The binder, a nanobody, covers a patch of β-strands and loops on the regulatory protein MarR from Bacteroidaceae. Aromatic and aliphatic side chains lie among polar and acidic ones here, beside a strand edge open to backbone hydrogen bonds.

Target sequence: MEKESAAFRELMLQLFRTRMTFRRAVQRALKKTEAGITFEMLQVLRCLWEEQGISQQVLAERIAKGKAALSNLIMNLEKKNYVYRLENPSDRRNKQVFLSEEGSLFYKRISIALDAIYESAGVAIGLEKVKSMSADLKLTGDVLEKV

Starting nanobody: QVQLVESGGGLVQAGGSLRLSCAASGRTSSIFLVGWFRQAPGKEREIVGAIPSFHDAAYYADSVRGRVTISRDYAQNTVYLQMNSLKPEDTAVYYCAAIPKQPPTIYLIESTFDYWGQGTQVTVSS

Here is the predicted structure of the unmutated complex.
Amino acid sequence: MEKESAAFRELMLQLFRTRMTFRRAVQRALKKTEAGITFEMLQVLRCLWEEQGISQQVLAERIAKGKAALSNLIMNLEKKNYVYRLENPSDRRNKQVFLSEEGSLFYKRISIALDAIYESAGVAIGLEKVKSMSADLKLTGDVLEKV
Amino acid sequence: QVQLVESGGGLVQAGGSLRLSCAASGRTSSIFLVGWFRQAPGKEREIVGAIPSFHDAAYYADSVRGRVTISRDYAQNTVYLQMNSLKPEDTAVYYCAAIPKQPPTIYLIESTFDYWGQGTQVTVSS
Repeated sequence: MEKESAAFRELMLQLFRTRMTFRRAVQRALKKTEAGITFEMLQVLRCLWEEQGISQQVLAERIAKGKAALSNLIMNLEKKNYVYRLENPSDRRNKQVFLSEEGSLFYKRISIALDAIYESAGVAIGLEKVKSMSADLKLTGDVLEKV
Repeated sequence: QVQLVESGGGLVQAGGSLRLSCAASGRTSSIFLVGWFRQAPGKEREIVGAIPSFHDAAYYADSVRGRVTISRDYAQNTVYLQMNSLKPEDTAVYYCAAIPKQPPTIYLIESTFDYWGQGTQVTVSS
């Protein structure tokens, strides 16, 4: 019991640390663009790149941010003309957020830098180890969903 | 100046399919968003869906979600509305409309759109 608990706690700590290291690598790439885009803003752009026109509520859930924090991120991206919103007055609760043309072009550009990071890390670790870790993380997530 | 012309309307049996076309001419490079509206007898114009000029992701109203698809032919400056599983309540005059500029928030109502087509009748029989 204690051995399993200690090992699992260490795994969770390493996941947290890995996420923070990844965040810093992305922030360095973003700083080079001089576009004033934060890591959190990039997560919004990525989510929209993957699926345009999702609601603010779905978007907040996907980036694990509160409603107020997301609203601020969207506002800052709107000021940069990277996103826009469509609203149907018949459904006032559902505002869908989209990438603008300028936002789409920016994401394409930063994606090249992100792909370089992914490739460098993937080569250093090795493809089979990366695949194995991905499968183990999926299993871990599935187990945690049930507790 | 932008001109919009709808085509493809007609009579179809319930459960059938129909594709509407919206051909744009004039200063089409100024179009930011094309929307499809419909107006059933005795009702106000309502949004069906919308598609921006620079990508293929479209908005769909809840009343038609899963039954319609908006697509585009960039070479012909034409936007399509493919309608499937048609119901008698889909009977309406269908309009395409366009917005030339992107505000931060776009309200999908009649007054927001600057350019309108003449409309095309869709009738779904039981």

Numbering runs sequentially along each chain rather than following an antibody scheme. The binder's CDR3 pairs with the target's backbone at Arg85 and Glu87, while CDR2 reaches across the target's Gln52, Tyr84 and Phe98. Each candidate carries mutations in the binder and is compared with its parent, the best design so far. All structures and binding effects are model predictions, and experiments might show otherwise.

## Candidate 1: P52L, H55F, Y59N

The binder's Pro52 grazes the target's Tyr84, His55 rests against the target's Gln52 and Phe98, and Tyr59 hydrogen-bonds to the target's Asn88 and touches its Gln96. Predicted affinity decreases sharply. No reliable pose emerges, and the three mutations cannot be judged separately.

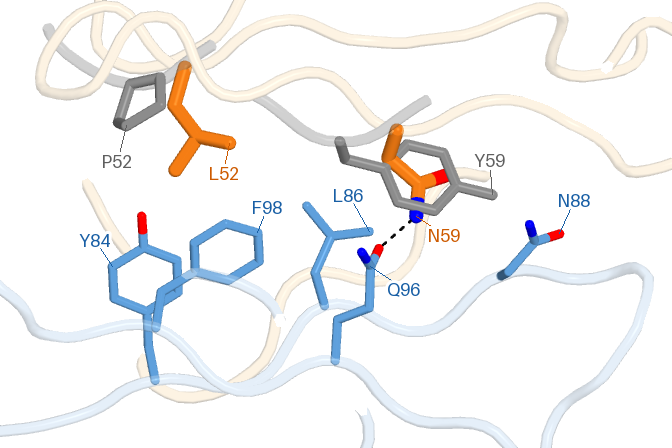
Y59N and P52L near the target's Tyr84, Asn88 and Phe98, with old side chains gray, new ones orange and target residues blue. Here and below, any dashes link polar atoms that lie close in one sampled model; only those that persist from model to model count as bonds in the text.

## Candidate 2: A57L, P103I, I106R

The binder's Ala57 touches the target's Gln52, and Pro103 brushes its Tyr84. Ile106 lies against the target's Tyr84 and Leu86 while pairing with its strand. The candidate is predicted to bind far more weakly. Its placement is uncertain, though three bulkier side chains may crowd the interface.

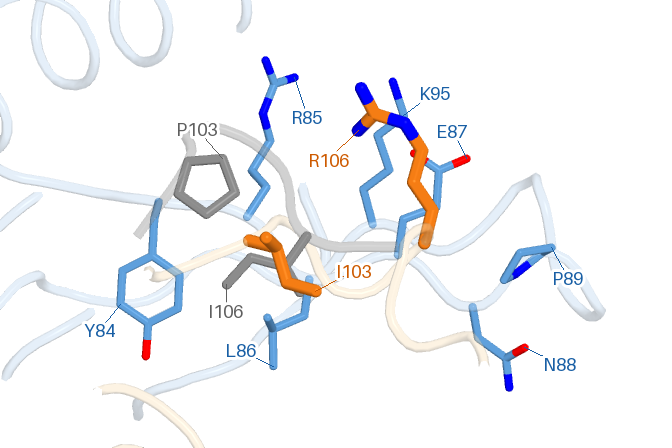
I106R and P103I, overlaid on the parent's pose, near the target's Tyr84, Leu86 and Glu87.

## Candidate 3: P103R

Alone, this mutation replaces a proline that only skims the target's Tyr84. Predicted affinity increases, and the candidate becomes the parent. Arg103 makes equally little contact, and the binder's Ile106 loses its packing on that tyrosine, so the contacts do not explain the gain.

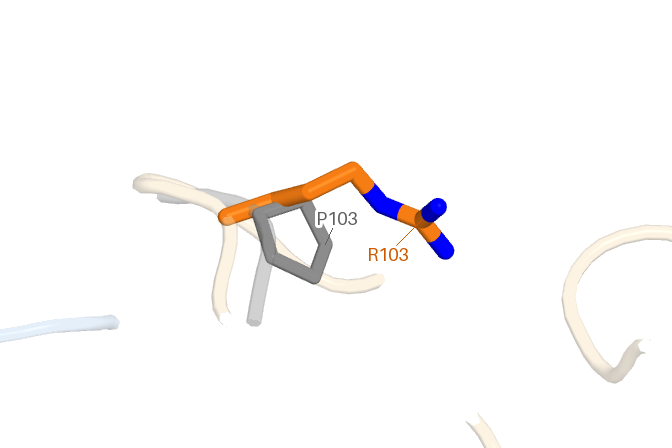
P103R, with no target residue close enough to be drawn.

## Candidate 4: F54I, Y59D

The binder's Phe54 covers the target's Tyr84 and Leu99 through Glu101. Tyr59 meets the target's Leu86, Asn88 and Gln96. The candidate comes out far behind in the prediction, without a dependable pose. Aspartate may be too short, or too unwelcome near acidic target residues, to replace the tyrosine.

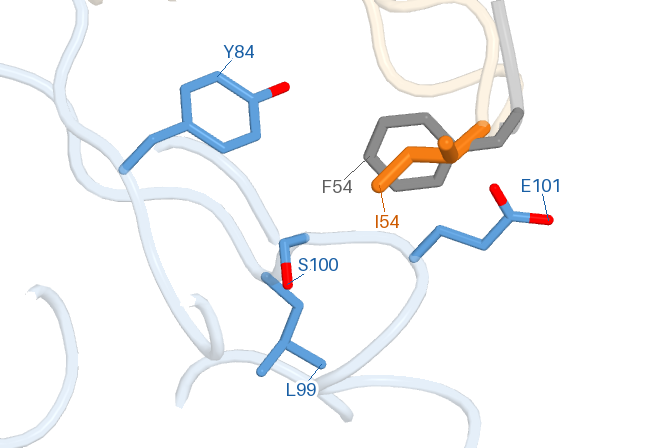
F54I, overlaid on the parent's pose, beside the target's Tyr84, Leu99 and Glu101.

## Candidate 5: R103P, Y107E

Arg103, at the fringe of the target's Tyr84, reverts to proline, and Tyr107, which lies on the target's Glu87, becomes glutamate. Predicted affinity decreases. The new carboxylate sits close to that of Glu87, suggesting repulsion, but undoing P103R could account for the loss too.

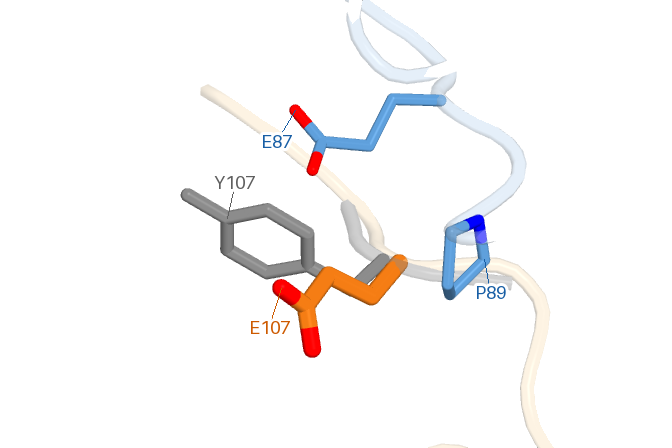
Y107E beside the target's Glu87 and Pro89.

## Candidate 6: Y59V, I106Y, Y107H

The binder's Tyr59 hydrogen-bonds to the target's Asn88, while Ile106 and Tyr107 rest on the target's Leu86 and Glu87, respectively. Much weaker binding is predicted, and the model settles on no clear pose. Valine cannot supply the side-chain hydrogen bond, although the CDR3 mutations may also contribute.

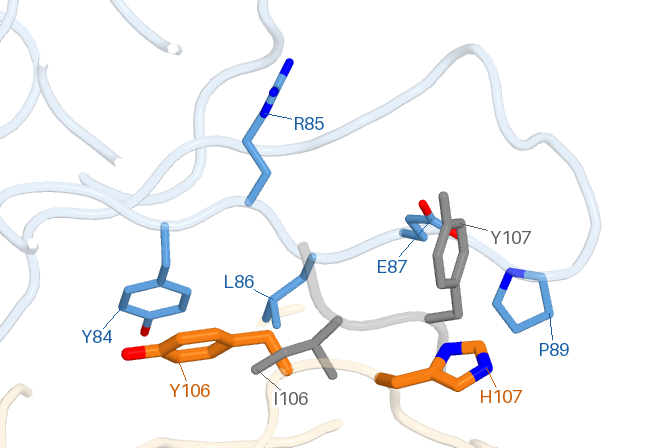
I106Y and Y107H along the target's strand from Tyr84 to Glu87.

## Candidate 7: P104A

Pro104 touches the target's Glu78 and forms a backbone hydrogen bond with its Arg85. Predicted affinity is essentially unchanged, and the parent stays. Alanine keeps both interactions, so the proline ring appears dispensable.

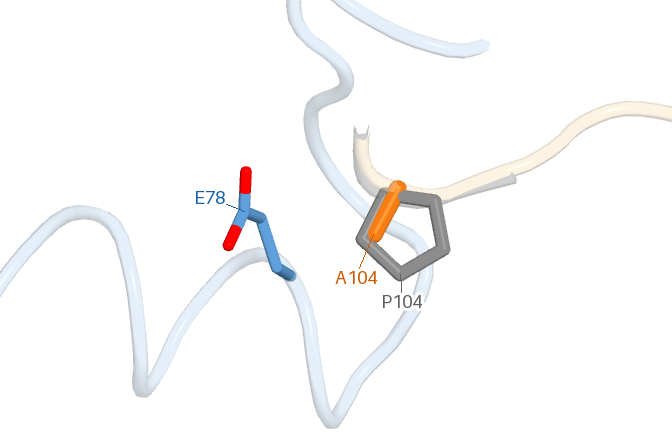
P104A beside the target's Glu78.

## Candidate 8: P52D, Y59Q

Pro52 lies at the edge of the target's Tyr84, and Tyr59 spans the target's Leu86, Asn88 and Gln96. Predicted affinity falls steeply, with no trustworthy pose. A charge near the aromatic patch could be costly, as could losing the ring at 59.

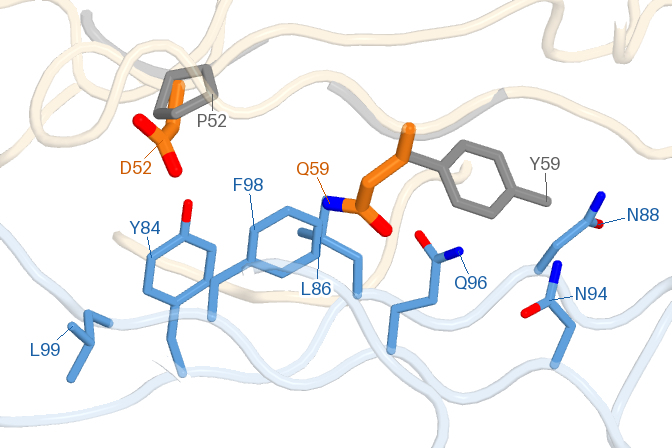
Y59Q and P52D, overlaid on the parent's pose, near the target's Tyr84, Asn88 and Gln96.

## Candidate 9: Q102T, L108Q

The binder's Gln102 leans on the target's Tyr84. Leu108 touches the target's Leu86 and bonds to the backbone of its Glu87. This pair comes out far behind in the prediction. The pose is unresolved, but shortening one side chain and making the other polar may weaken packing along the strand.

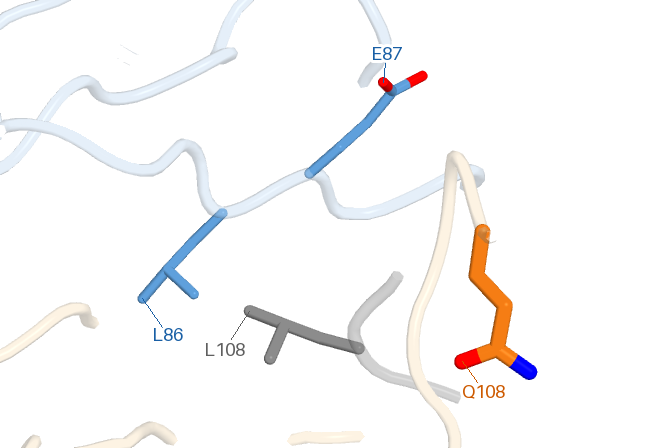
L108Q, overlaid on the parent's pose, beside the target's Leu86 and Glu87.

## Candidate 10: P104G, I109P

Pro104 contacts the target's Glu78 and Arg85, and Ile109 sits against the target's Pro89. The candidate is predicted to bind much more weakly and has no convincing pose. Glycine loosens a backbone and proline restricts it, so either could distort CDR3.

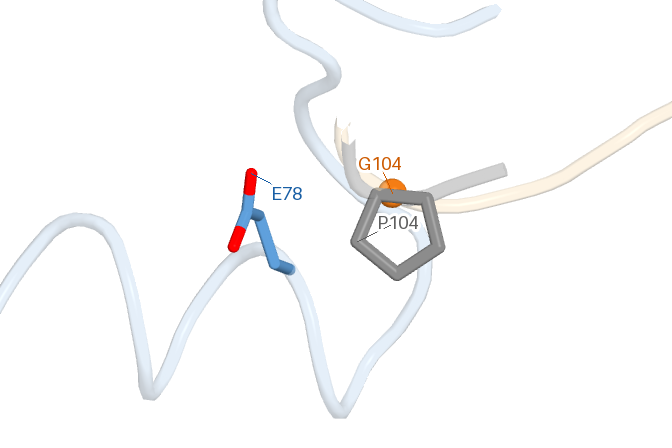
P104G beside the target's Glu78.

## Candidate 11: I106R, Y107I

Ile106 touches the target's Leu86 and bonds to the backbone of its Arg85 and Glu87, while Tyr107 covers the same glutamate. Predicted affinity decreases. Arg106 lies along the target's Tyr84 to Leu86, and Ile107 touches its Pro89. The binder's Tyr60 gains hydrogen bonds, but both backbone links to the target's Arg85 disappear, as does the bond from the binder's Tyr59 to the target's Asn88. The extra contacts apparently cannot compensate.

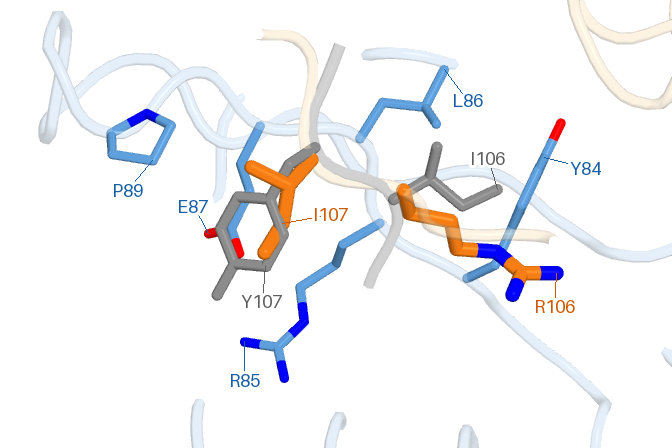
I106R and Y107I beside the target's Arg85, Leu86, Glu87 and Pro89.

## Candidate 12: Y107F

This mutation removes the hydroxyl from the ring lying on the target's Glu87. The candidate draws level with the parent in the prediction and is not kept. Phe107 touches both Glu87 and Pro89 of the target, suggesting that the ring suffices.

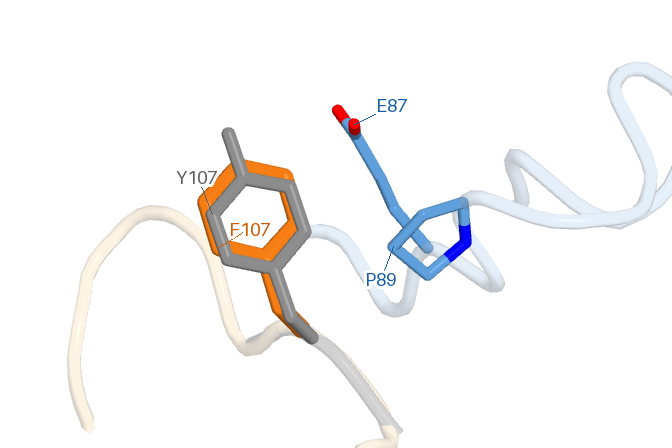
Y107F beside the target's Glu87 and Pro89.

## Candidate 13: P104N

A polar amide replaces the proline that meets the target's Glu78 and Arg85. Predicted affinity holds steady, and the parent remains. Asparagine, like alanine, preserves both contacts, consistent with a role played mainly by the backbone.

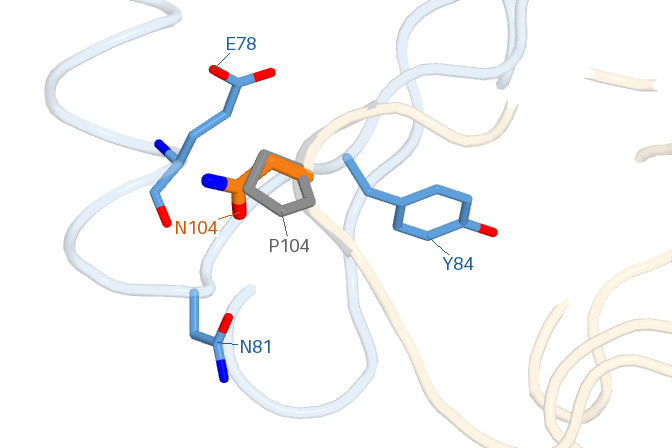
P104N near the target's Glu78, Asn81 and Tyr84.

## Candidate 14: F54N, Q102R

Phe54 spreads over the target's Tyr84 and Leu99 through Glu101, and the binder's Gln102 also touches that tyrosine. The candidate is predicted to bind more tightly and becomes the parent.

Asn54 makes only faint contact, while the binder's Arg102 packs against the target's Tyr84 and Ser100 and forms a salt bridge with the target's Glu102. The binder's Pro52 now rests on the target's Tyr84 and Phe98, and His55 bonds to the backbone of the target's Leu99. Removing the bulky ring may let CDR2 settle closer, though the salt bridge could also explain the gain.

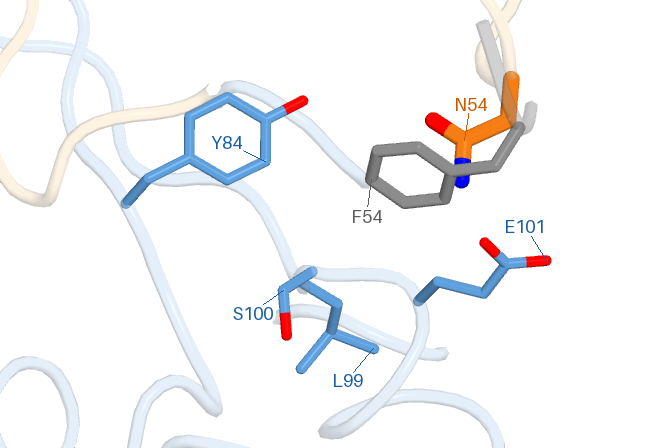
F54N beside the target's Tyr84, Leu99 and Glu101.

## Candidate 15: P52S, H55Y, A57Y

Together, the binder's Pro52, His55 and Ala57 cover the target's Gln52, Tyr84 and Phe98, with His55 also bonding to the target's backbone. Predicted affinity drops heavily, and no firm pose remains. Two tyrosines may overfill this space, while serine offers less nonpolar surface than proline.

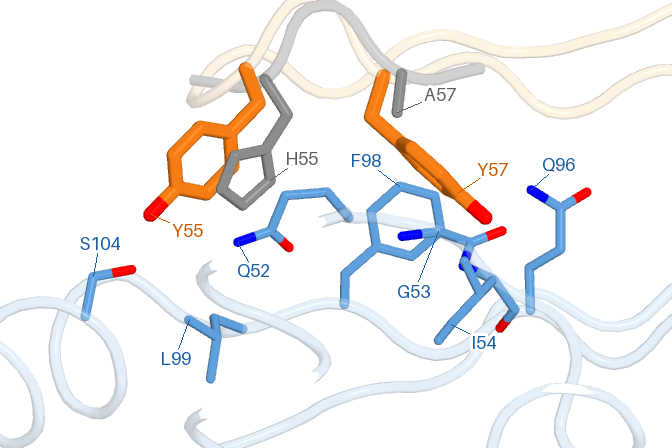
H55Y and A57Y, overlaid on the parent's pose, near the target's Gln52, Phe98 and Leu99.

## Candidate 16: A57V, Y59H, R102Q

Ala57 touches the target's Gln52, Tyr59 meets its Asn88 and Gln96, and Arg102 holds the salt bridge. The candidate comes out ahead in the prediction and takes over as parent.

Val57 extends to the target's Phe98, and His59 hydrogen-bonds to both Asn88 and Gln96 of the target. The restored Gln102 bonds to the target's Asn81. Modest extra bulk and a compact polar ring plausibly improve the fit, and the salt bridge appears dispensable.

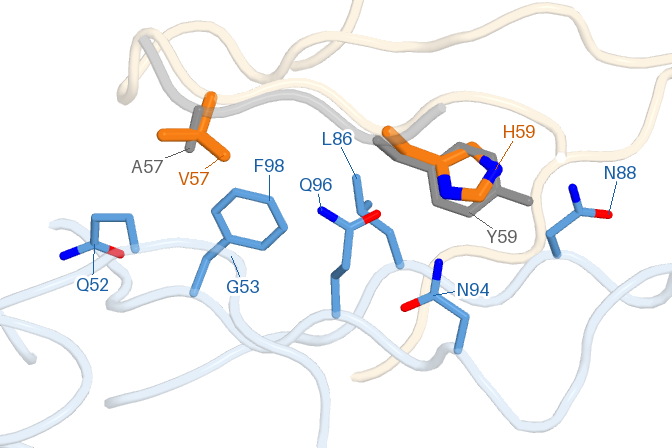
Y59H and A57V near the target's Gln52, Asn88, Gln96 and Phe98.

## Candidate 17: V57A, H59Y, S111D

Val57 touches the target's Gln52 and Phe98, His59 bridges its Asn88 and Gln96, and Ser111 has no lasting target contact. Weaker binding is predicted. The reversions lose the Phe98 packing and the Gln96 hydrogen bond, while Asp111 stays clear of the target. This supports the value of Val57 and His59 together, although the added charge may contribute.

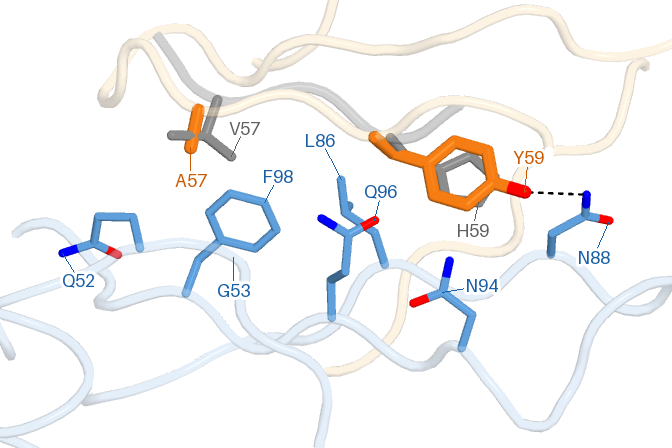
H59Y and V57A near the target's Gln52, Asn88, Gln96 and Phe98.

## Candidate 18: H55K, L108I

His55 rests on the target's Phe98 and hydrogen-bonds to its Gln52 and Leu99. Leu108 pairs with the backbone of the target's Glu87. Predicted affinity decreases greatly, leaving no credible pose. Flexible lysine may fail to mimic the ring, or isoleucine's branching may disturb the pairing.

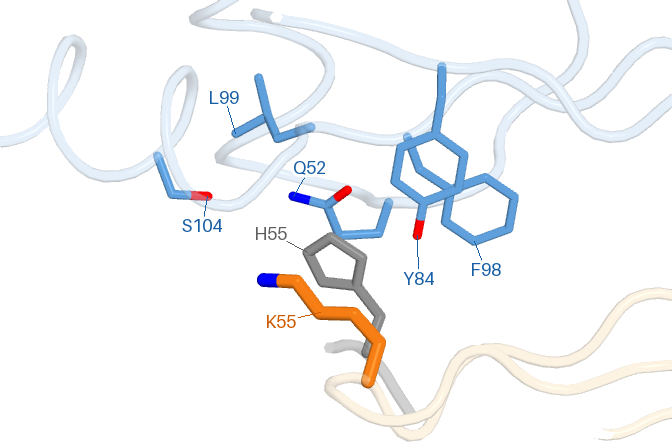
H55K, overlaid on the parent's pose, near the target's Gln52, Phe98 and Leu99.

## The resulting design

Candidate 16 is the best overall, carrying F54N, A57V, Y59H and P103R. It is predicted to bind far more tightly than the starting nanobody, with moderate confidence in the modelled interface.

Final sequence: QVQLVESGGGLVQAGGSLRLSCAASGRTSSIFLVGWFRQAPGKEREIVGAIPSNHDVAHYADSVRGRVTISRDYAQNTVYLQMNSLKPEDTAVYYCAAIPKQRPTIYLIESTFDYWGQGTQVTVSS

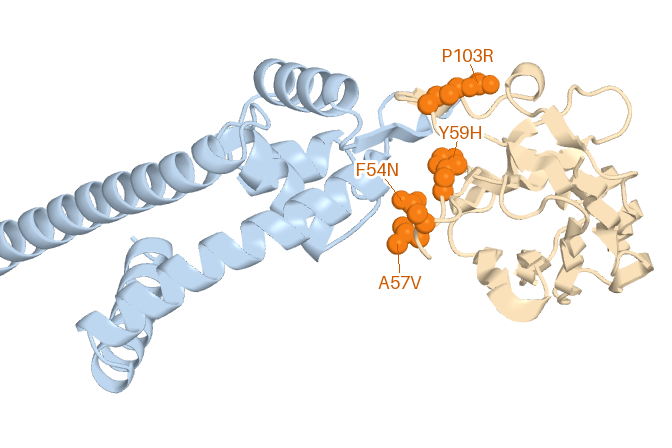
The final complex, with the target pale blue, the binder pale orange and side chains that differ from the start as orange spheres.

## What the target wants

The predictions favor a CDR3 that preserves backbone pairing with the target's Arg85 and Glu87 through binder positions 104, 106 and 108. Position 104 accepts proline, alanine or asparagine, and 107 either tyrosine or phenylalanine. Nonpolar Ile106, Leu108 and Ile109 seem best retained, and Arg103 is favored for reasons that remain unclear.

In CDR2, the favored combination places compact Pro52 and Val57 against the target's Phe98, with a small polar Asn54 that ends up hydrogen-bonded to the target's Tyr84 and Leu99. Histidines at 55 and 59 combine ring packing with hydrogen bonding to the target's amides.

The predictions discourage bulky residues at 57, loss of the ring at 55 or 59, an acid facing the target's Glu87, and mutations likely to reshape the CDR3 backbone. These cautions come from combined mutations, so each is tentative on its own.